# Mutating a minibinder against an Alistipes DUF3868 protein

The target was a DUF3868 domain-containing protein from Alistipes.

Target sequence: MGVKCKLGELRGELQRVRLNLAGCKGVDTLHMRINVYAMRGDRIRKNLLAEPVYFSVPASEADKTTTVDLRPYEIFVRGDFLISVENLTHMPAGAKYWIRARLLARTYTRDTSQAPWKMRKAGVGLSVDVLVEPE

Starting binder sequence: VELSDGFDFDFAPFRDPDGEGRAEVRIDGRVYVLVRVSDDELELLDEDGNVVATLTEDADLDAEVLVQPV

Co-folded model of the target and the binder:
Amino acid sequence: MGVKCKLGELRGELQRVRLNLAGCKGVDTLHMRINVYAMRGDRIRKNLLAEPVYFSVPASEADKTTTVDLRPYEIFVRGDFLISVENLTHMPAGAKYWIRARLLARTYTRDTSQAPWKMRKAGVGLSVDVLVEPE
Amino acid sequence: VELSDGFDFDFAPFRDPDGEGRAEVRIDGRVYVLVRVSDDELELLDEDGNVVATLTEDADLDAEVLVQPV
Repeated sequence: MGVKCKLGELRGELQRVRLNLAGCKGVDTLHMRINVYAMRGDRIRKNLLAEPVYFSVPASEADKTTTVDLRPYEIFVRGDFLISVENLTHMPAGAKYWIRARLLARTYTRDTSQAPWKMRKAGVGLSVDVLVEPE
Repeated sequence: VELSDGFDFDFAPFRDPDGEGRAEVRIDGRVYVLVRVSDDELELLDEDGNVVATLTEDADLDAEVLVQPV
């Protein structure tokens, strides 16, 4: 899952990402990772991270806003970029979680981590808040 | 600057419009099924399977999406 962020002609440093889970069942902790990709228009370019940012959400906190501090990673962005959030948790049968999303028109999906990204004019996207400190 | 608007990405469980890629969503506490009809169009179904909304590029609707293992 990912969100395209638009800075227009601005540049800056990523500060944090906020996302909102709406409960989970069948797991004690959700294990997730963030990657950041440069973009040109709708084309996804290189990963801007040397390694992914990992974070965990305990089930007891899976109905609250999760804030991931990105300042330690010194991530610099310009124009358009993609933030991806991936669930790495082993999910046994009957395990599930809910996440806030926007029912929006344009989305980017891929079938596997090795497949090319496909753009669709209508889709369901991750609802996140991204803070960038302008240079 | 805070970036809360933009293009969002599809969830992995939400598939192409062959009918296998369905997502359960909650909107204001009520459960619906979201179905991809085409690259340009989604449909929102109620519990009886009736289409209660058609979502296109201009839609802006907050929801909670169920994520399960495939």

All structures and binding changes here were computed, not measured.

## Step 1

The binder mutation E2->V was predicted to be neutral. The loop glutamate had formed a salt bridge with target R16, whereas valine only grazed target V130 and L131, suggesting that the bridge mattered little. The starting design remained the incumbent, the best so far and the base for the next mutation.

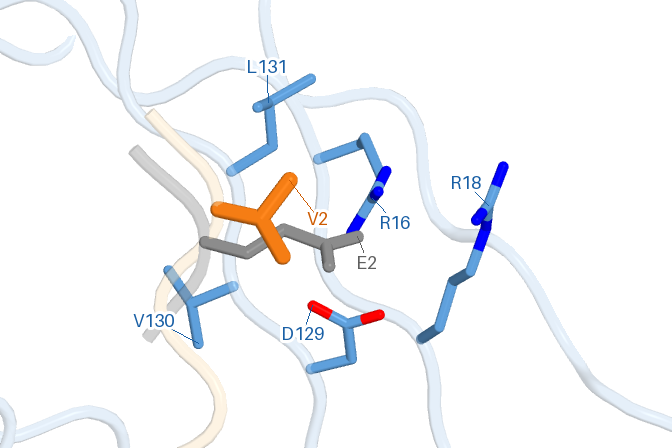
E2->V near target R16, V130 and L131, with the old side chain gray, the new one orange and target residues blue. Only one of the repeated predictions is pictured each time, with dashes for its possible hydrogen bonds; the text counts only contacts that most of the models share.

## Step 2

L34->Q/E41->R weakened predicted binding and was dropped. In strand 2, L34 had rested against target V124, while E41 in strand 3 hardly reached target A122. The variant could not be placed reliably. Making a hydrophobic contact polar was a plausible cause, but neither mutation was tested alone.

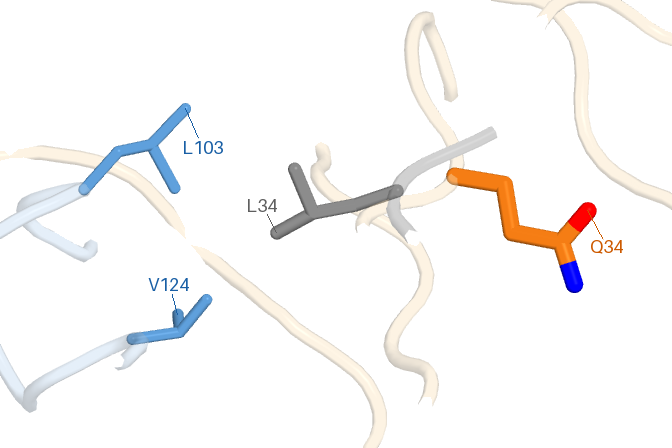
L34->Q laid onto the earlier pose, beside target L103 and V124.

## Step 3

With F11->N, predicted affinity was lower, so the incumbent stayed. The loop phenylalanine had nestled among target M1, I99, V124, G125 and L126, and the variant had no dependable pose. A small polar amide probably could not replace the ring in that largely hydrophobic setting.

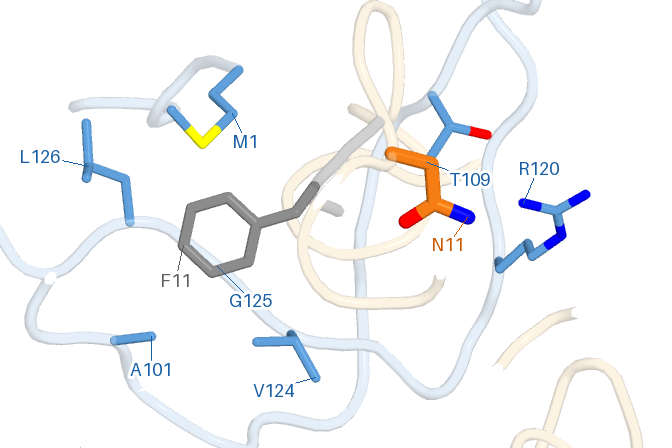
F11->N overlaid on the earlier pose, near target M1, V124 and L126.

## Step 4

D40->Q left predicted binding about the same and was not kept. Both side chains lay against target K121, so this loop apparently did not need the negative charge. Binder D10 also lost its salt bridge to target R120, at no evident cost.

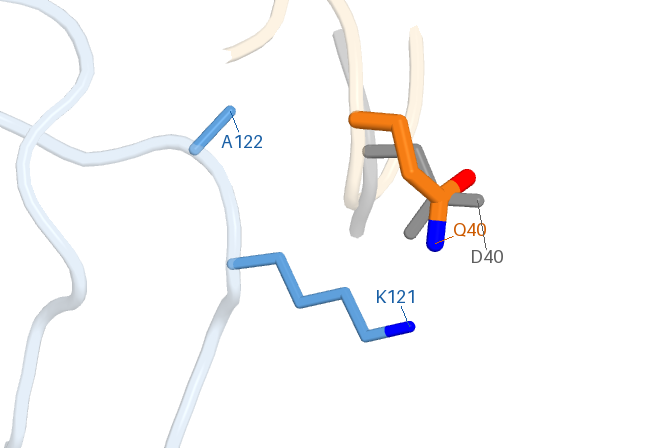
D40->Q beside target K121 and A122.

## Step 5

L34->V/D40->N was predicted to be neutral and was set aside. Contacts with target V124 and K121 became glancing, and salt bridges to target R100 and R120 disappeared. Compared with step 2, this hinted that binder position 34 could shrink if it stayed hydrophobic.

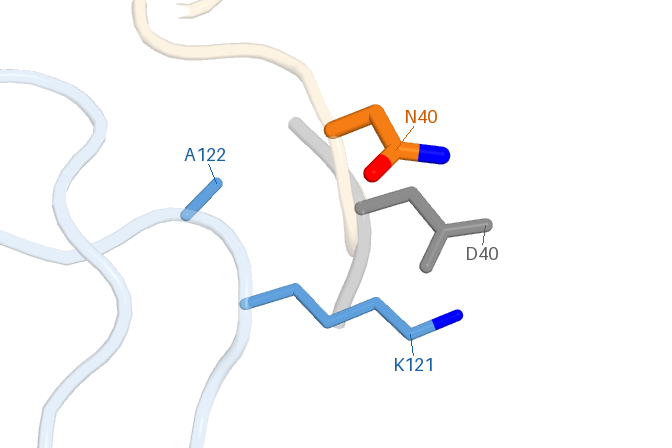
D40->N beside target K121 and A122.

## Step 6

L3->I/R26->E/D58->S/A59->T made the design less likely to bind, by the model, and was discarded. Loop residue L3 had contacted target L7 and F81. In strand 1, R26 had leaned on target W98 and hydrogen-bonded to the backbone of target A22. Binder D58 and A59 had been peripheral. Glutamate cannot donate hydrogen bonds as arginine does, but without a reliable pose the cause stayed uncertain.

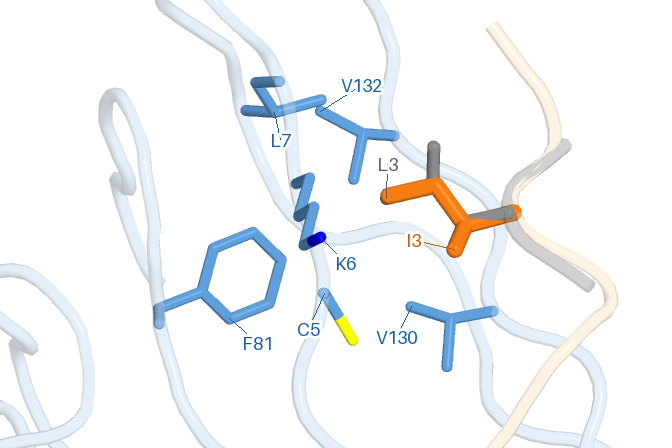
L3->I near target L7, F81 and V130.

## Step 7

Predicted affinity held steady with F9->Y, which was not adopted. Loop residue F9 had sat against target M1; in a shifted pose, tyrosine made a backbone hydrogen bond with target N87. Since that bond involved only main-chain atoms, it showed no preference for the added hydroxyl.

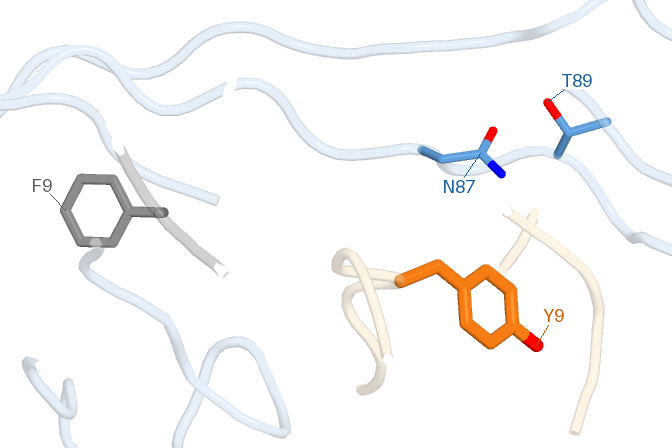
F9->Y near target N87 and T89, with the old binder laid onto the new pose.

## Step 8

E2->P/F11->I/L61->E/V65->Y was predicted to be deleterious and was rejected. Besides altering the E2 salt bridge and the F11 ring, it changed binder residues that had paired with the target backbone: L61 with target L103, and V65 with target I99. Charge or bulk may have suited these hydrophobic spots poorly, but no trustworthy pose emerged to explain the result.

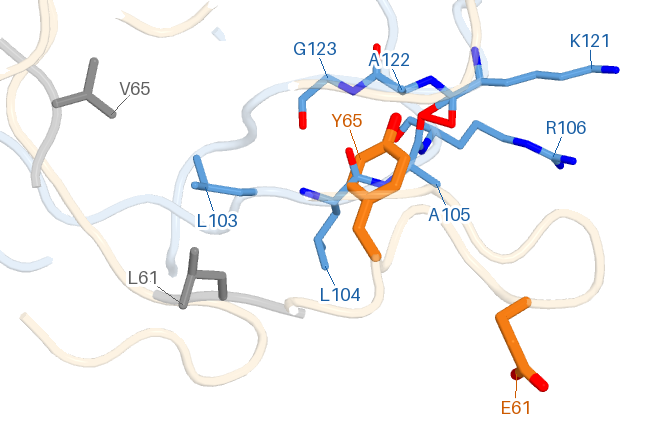
V65->Y/L61->E laid onto the earlier pose, near target L103, L104 and A122.

## Step 9

Predicted binding was weaker with F9->R, so phenylalanine stayed. Its ring had contacted target M1, while the arginine variant had no well-defined placement. Given that tyrosine was tolerated, the positive charge was a likely problem.

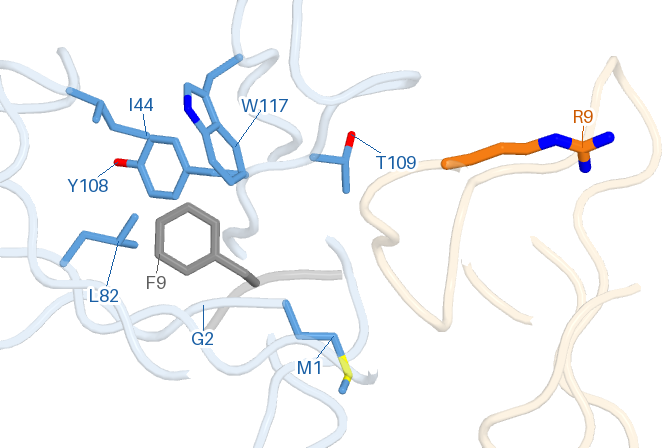
F9->R overlaid on the earlier pose, near target M1, Y108 and W117.

## Step 10

D8->I/F9->V was about as likely to bind as the incumbent, by the model, and was not retained. The pose moved: binder position 8 went from faint contacts to lying against target R100 and R102, and V9 left target M1 for L103 and the backbone of A101. In this pairing, position 9 did not seem to need a ring.

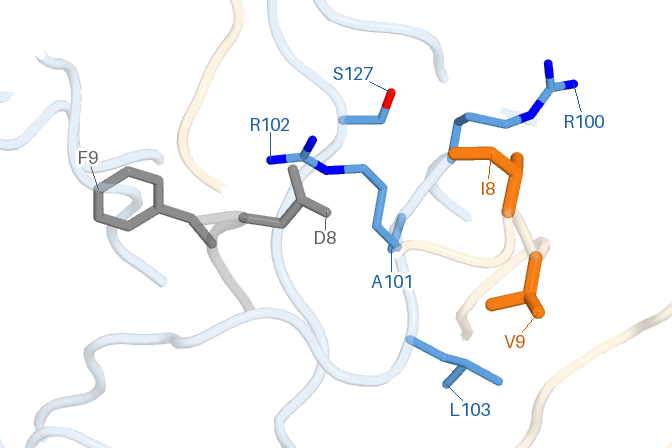
D8->I/F9->V near target R100 to L103, with the old binder laid onto the new pose.

## Step 11

A59->S/D62->E strengthened predicted binding and became the incumbent. Binder position 59 remained a marginal loop contact. In strand 5, D62 had formed a salt bridge with target R100; the longer glutamate lay along that arginine and hydrogen-bonded to target S127. Extra reach may have helped, though the mutations were not separated. Elsewhere, binder F7 gained contacts with target V3 and V128, and binder R15 a salt bridge with target D111.

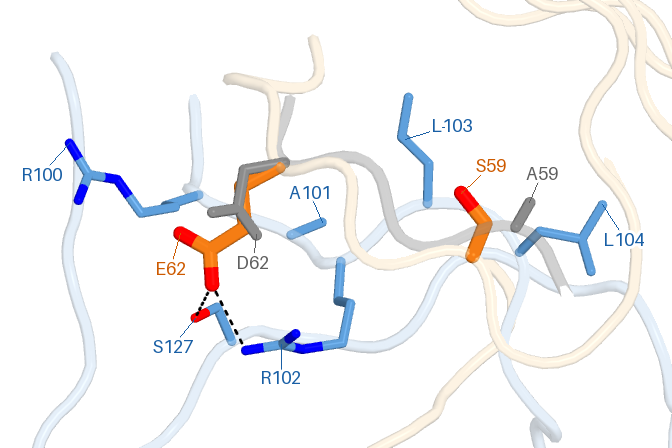
A59->S/D62->E near target R100, L103, L104 and S127.

## Step 12

L42->F did not appreciably change predicted affinity and was left out. In the incumbent, this strand 3 leucine met target L104, and phenylalanine also reached target A122. Binder R36 lost its hydrogen bond to that alanine's backbone, so gains and losses may have cancelled.

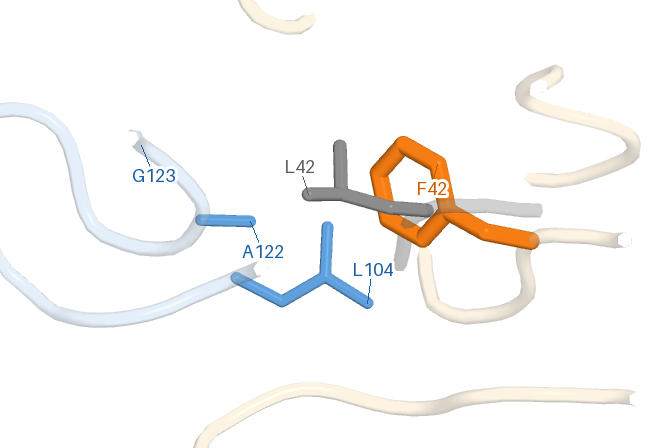
L42->F beside target L104, A122 and G123.

## Step 13

V67->M raised predicted affinity and was carried forward. This strand 5 position kept its backbone hydrogen bond and packing with target Y97, and now reached target I99 too. The longer, flexible methionine probably covered this hydrophobic surface better than valine.

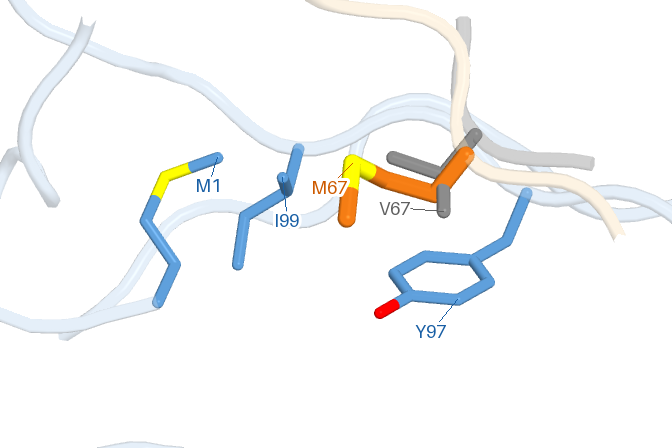
V67->M among target M1, Y97 and I99.

## Step 14

With G21->E/E64->D, predicted binding was far weaker, and the incumbent stood. Loop position 21, previously unengaged, gained a salt bridge with target R120, while position 64 in strand 5 exchanged contact with target A22 for a bridge to target R102. The pose shifted, and binder A63 lost its packing with target L103. The new bridges apparently could not compensate for disturbing strand 5.

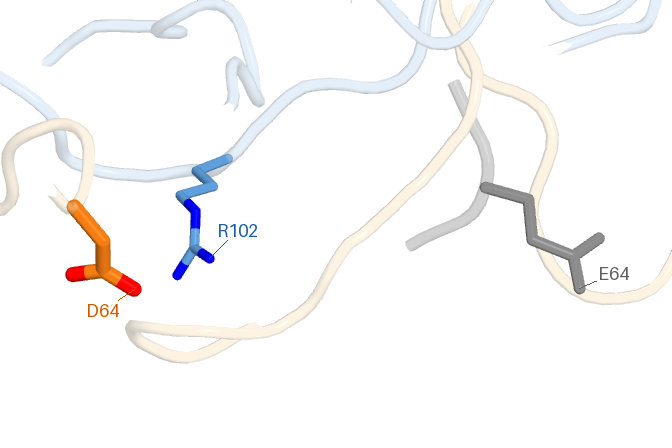
E64->D beside target R102, with the old binder laid onto the new pose.

## Step 15

F11->N/A12->D/G21->E/E24->K was predicted to be beneficial, and all four mutations entered the incumbent. In a shifted pose, N11 hydrogen-bonded to the backbone of target N87. Previously unengaged loop positions joined in, D12 meeting target T109 and E21 forming a salt bridge with target R120. Position 24 still only skimmed target W98. Binder F14 gained contact with target G123, while M67 lost target I99.

No single mutation could be credited. F11->N had been unfavorable in step 3, but by now the ring had left its hydrophobic site and merely brushed target N87, so replacing it probably cost less. The presence of E21 here also made E64->D the likelier culprit in step 14.

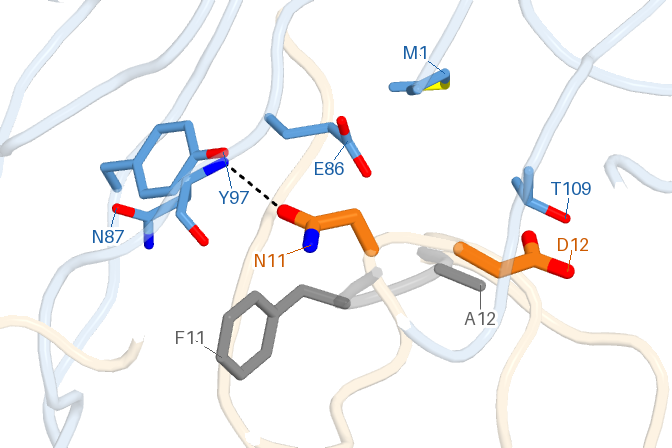
F11->N/A12->D near target M1, N87 and T109.

## Step 16

E62->D/M67->V made binding far less likely, by the model, and was discarded. Binder E62 had engaged target R100, A101, R102 and S127, and M67 had rested against target M1 and Y97. Restoring the shorter starting residues left no credible pose, consistent with reach mattering at one or both positions.

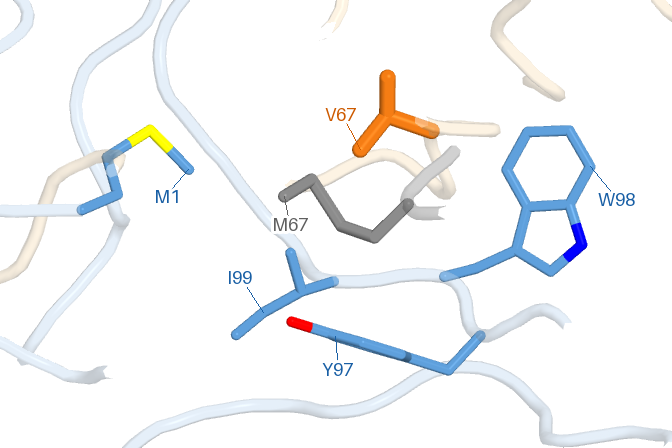
M67->V laid onto the earlier pose, near target M1, Y97 and I99.

## Step 17

Predicted affinity was much lower with R36->E/L61->Y, which was rejected. In strand 2, R36 had lain against target R120 and A122 and hydrogen-bonded to the latter's backbone. Glutamate engaged target K121 instead, and binder F9, P13 and F14 lost contacts. Y61 preserved leucine's interactions with target L103. This cast suspicion on the charge reversal, although it relieved a like-charge pairing, but tyrosine's bulk could not be ruled out.

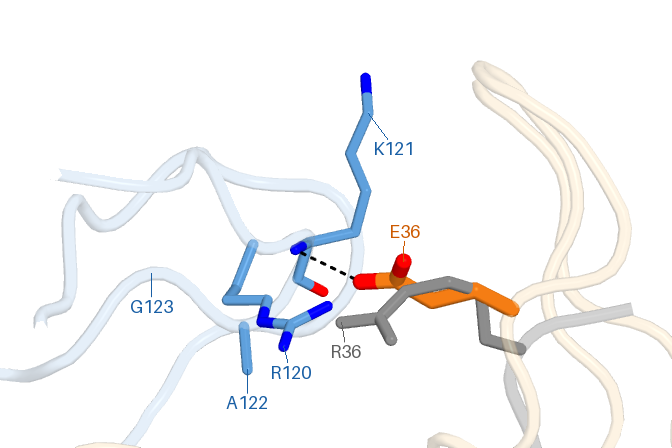
R36->E beside target R120, K121 and A122.

## Step 18

V1->S/D5->V/E21->L/L55->K was predicted to be strongly deleterious and was dropped. Binder positions 1 and 5 had little or no contact before or after. L21 lost the salt bridge to target R120, and K55 in strand 4 retained target L104 but lost L103. Removing a paired charge and placing a new one beside leucines could both have contributed.

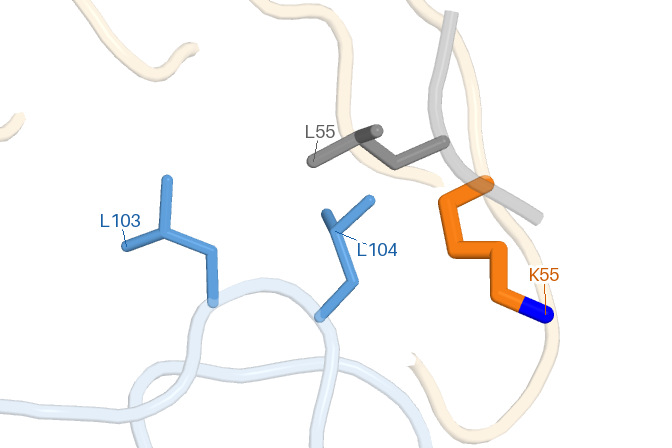
L55->K beside target L103 and L104.

## The final design

The best design came from step 15 and carried F11->N/A12->D/G21->E/E24->K/A59->S/D62->E/V67->M. Its predicted binding was far stronger than the starting design's, and its interface was modelled with confidence.

Final binder sequence: VELSDGFDFDNDPFRDPDGEERAKVRIDGRVYVLVRVSDDELELLDEDGNVVATLTEDSDLEAEVLMQPV

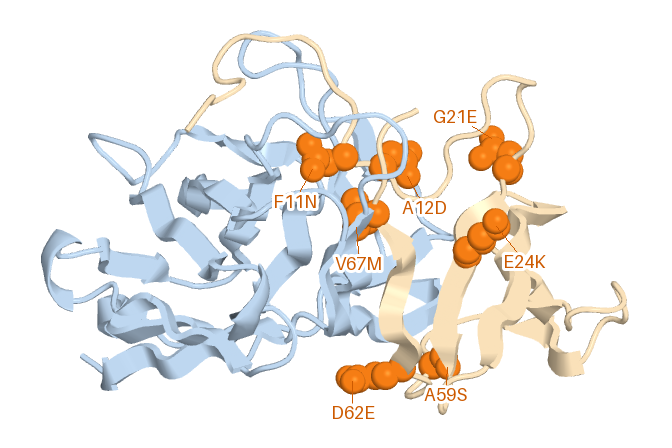
The final complex, with the target pale blue, the binder pale orange and side chains that differ from the start as orange spheres.

## What this target wants from a binder

The predictions favored a binder whose residues 61, 63, 65 and 67 paired through the backbone with target L103, A101, I99 and Y97. Along that stretch they preferred longer side chains: methionine at 67, the only gain isolated by a single mutation, and probably glutamate at 62, reaching target R100 and S127, and at 64, beside target A22 and W98.

Around it, the favored design set hydrophobic L34, L42 and L55 against the target's L103 and L104 patch, and F14 against target G123 and V124. It kept arginines at 26 and 36 to bond with the backbones of target A22 and A122. Its loops offered N11 to target N87, D12 to target T109 and an acidic E21 to target R120, though these were favored only as part of a group.

The predictions argued against arginine at binder position 9 in the starting pose and, less certainly because those mutations came in combinations, against shortening the strand 5 side chains, reversing the charge at 26 or 36, making 34 or 55 polar, or making 21 hydrophobic. Added salt bridges did not guarantee stronger predicted binding, and a polar residue at 11 was accepted only after the ring had left its hydrophobic site.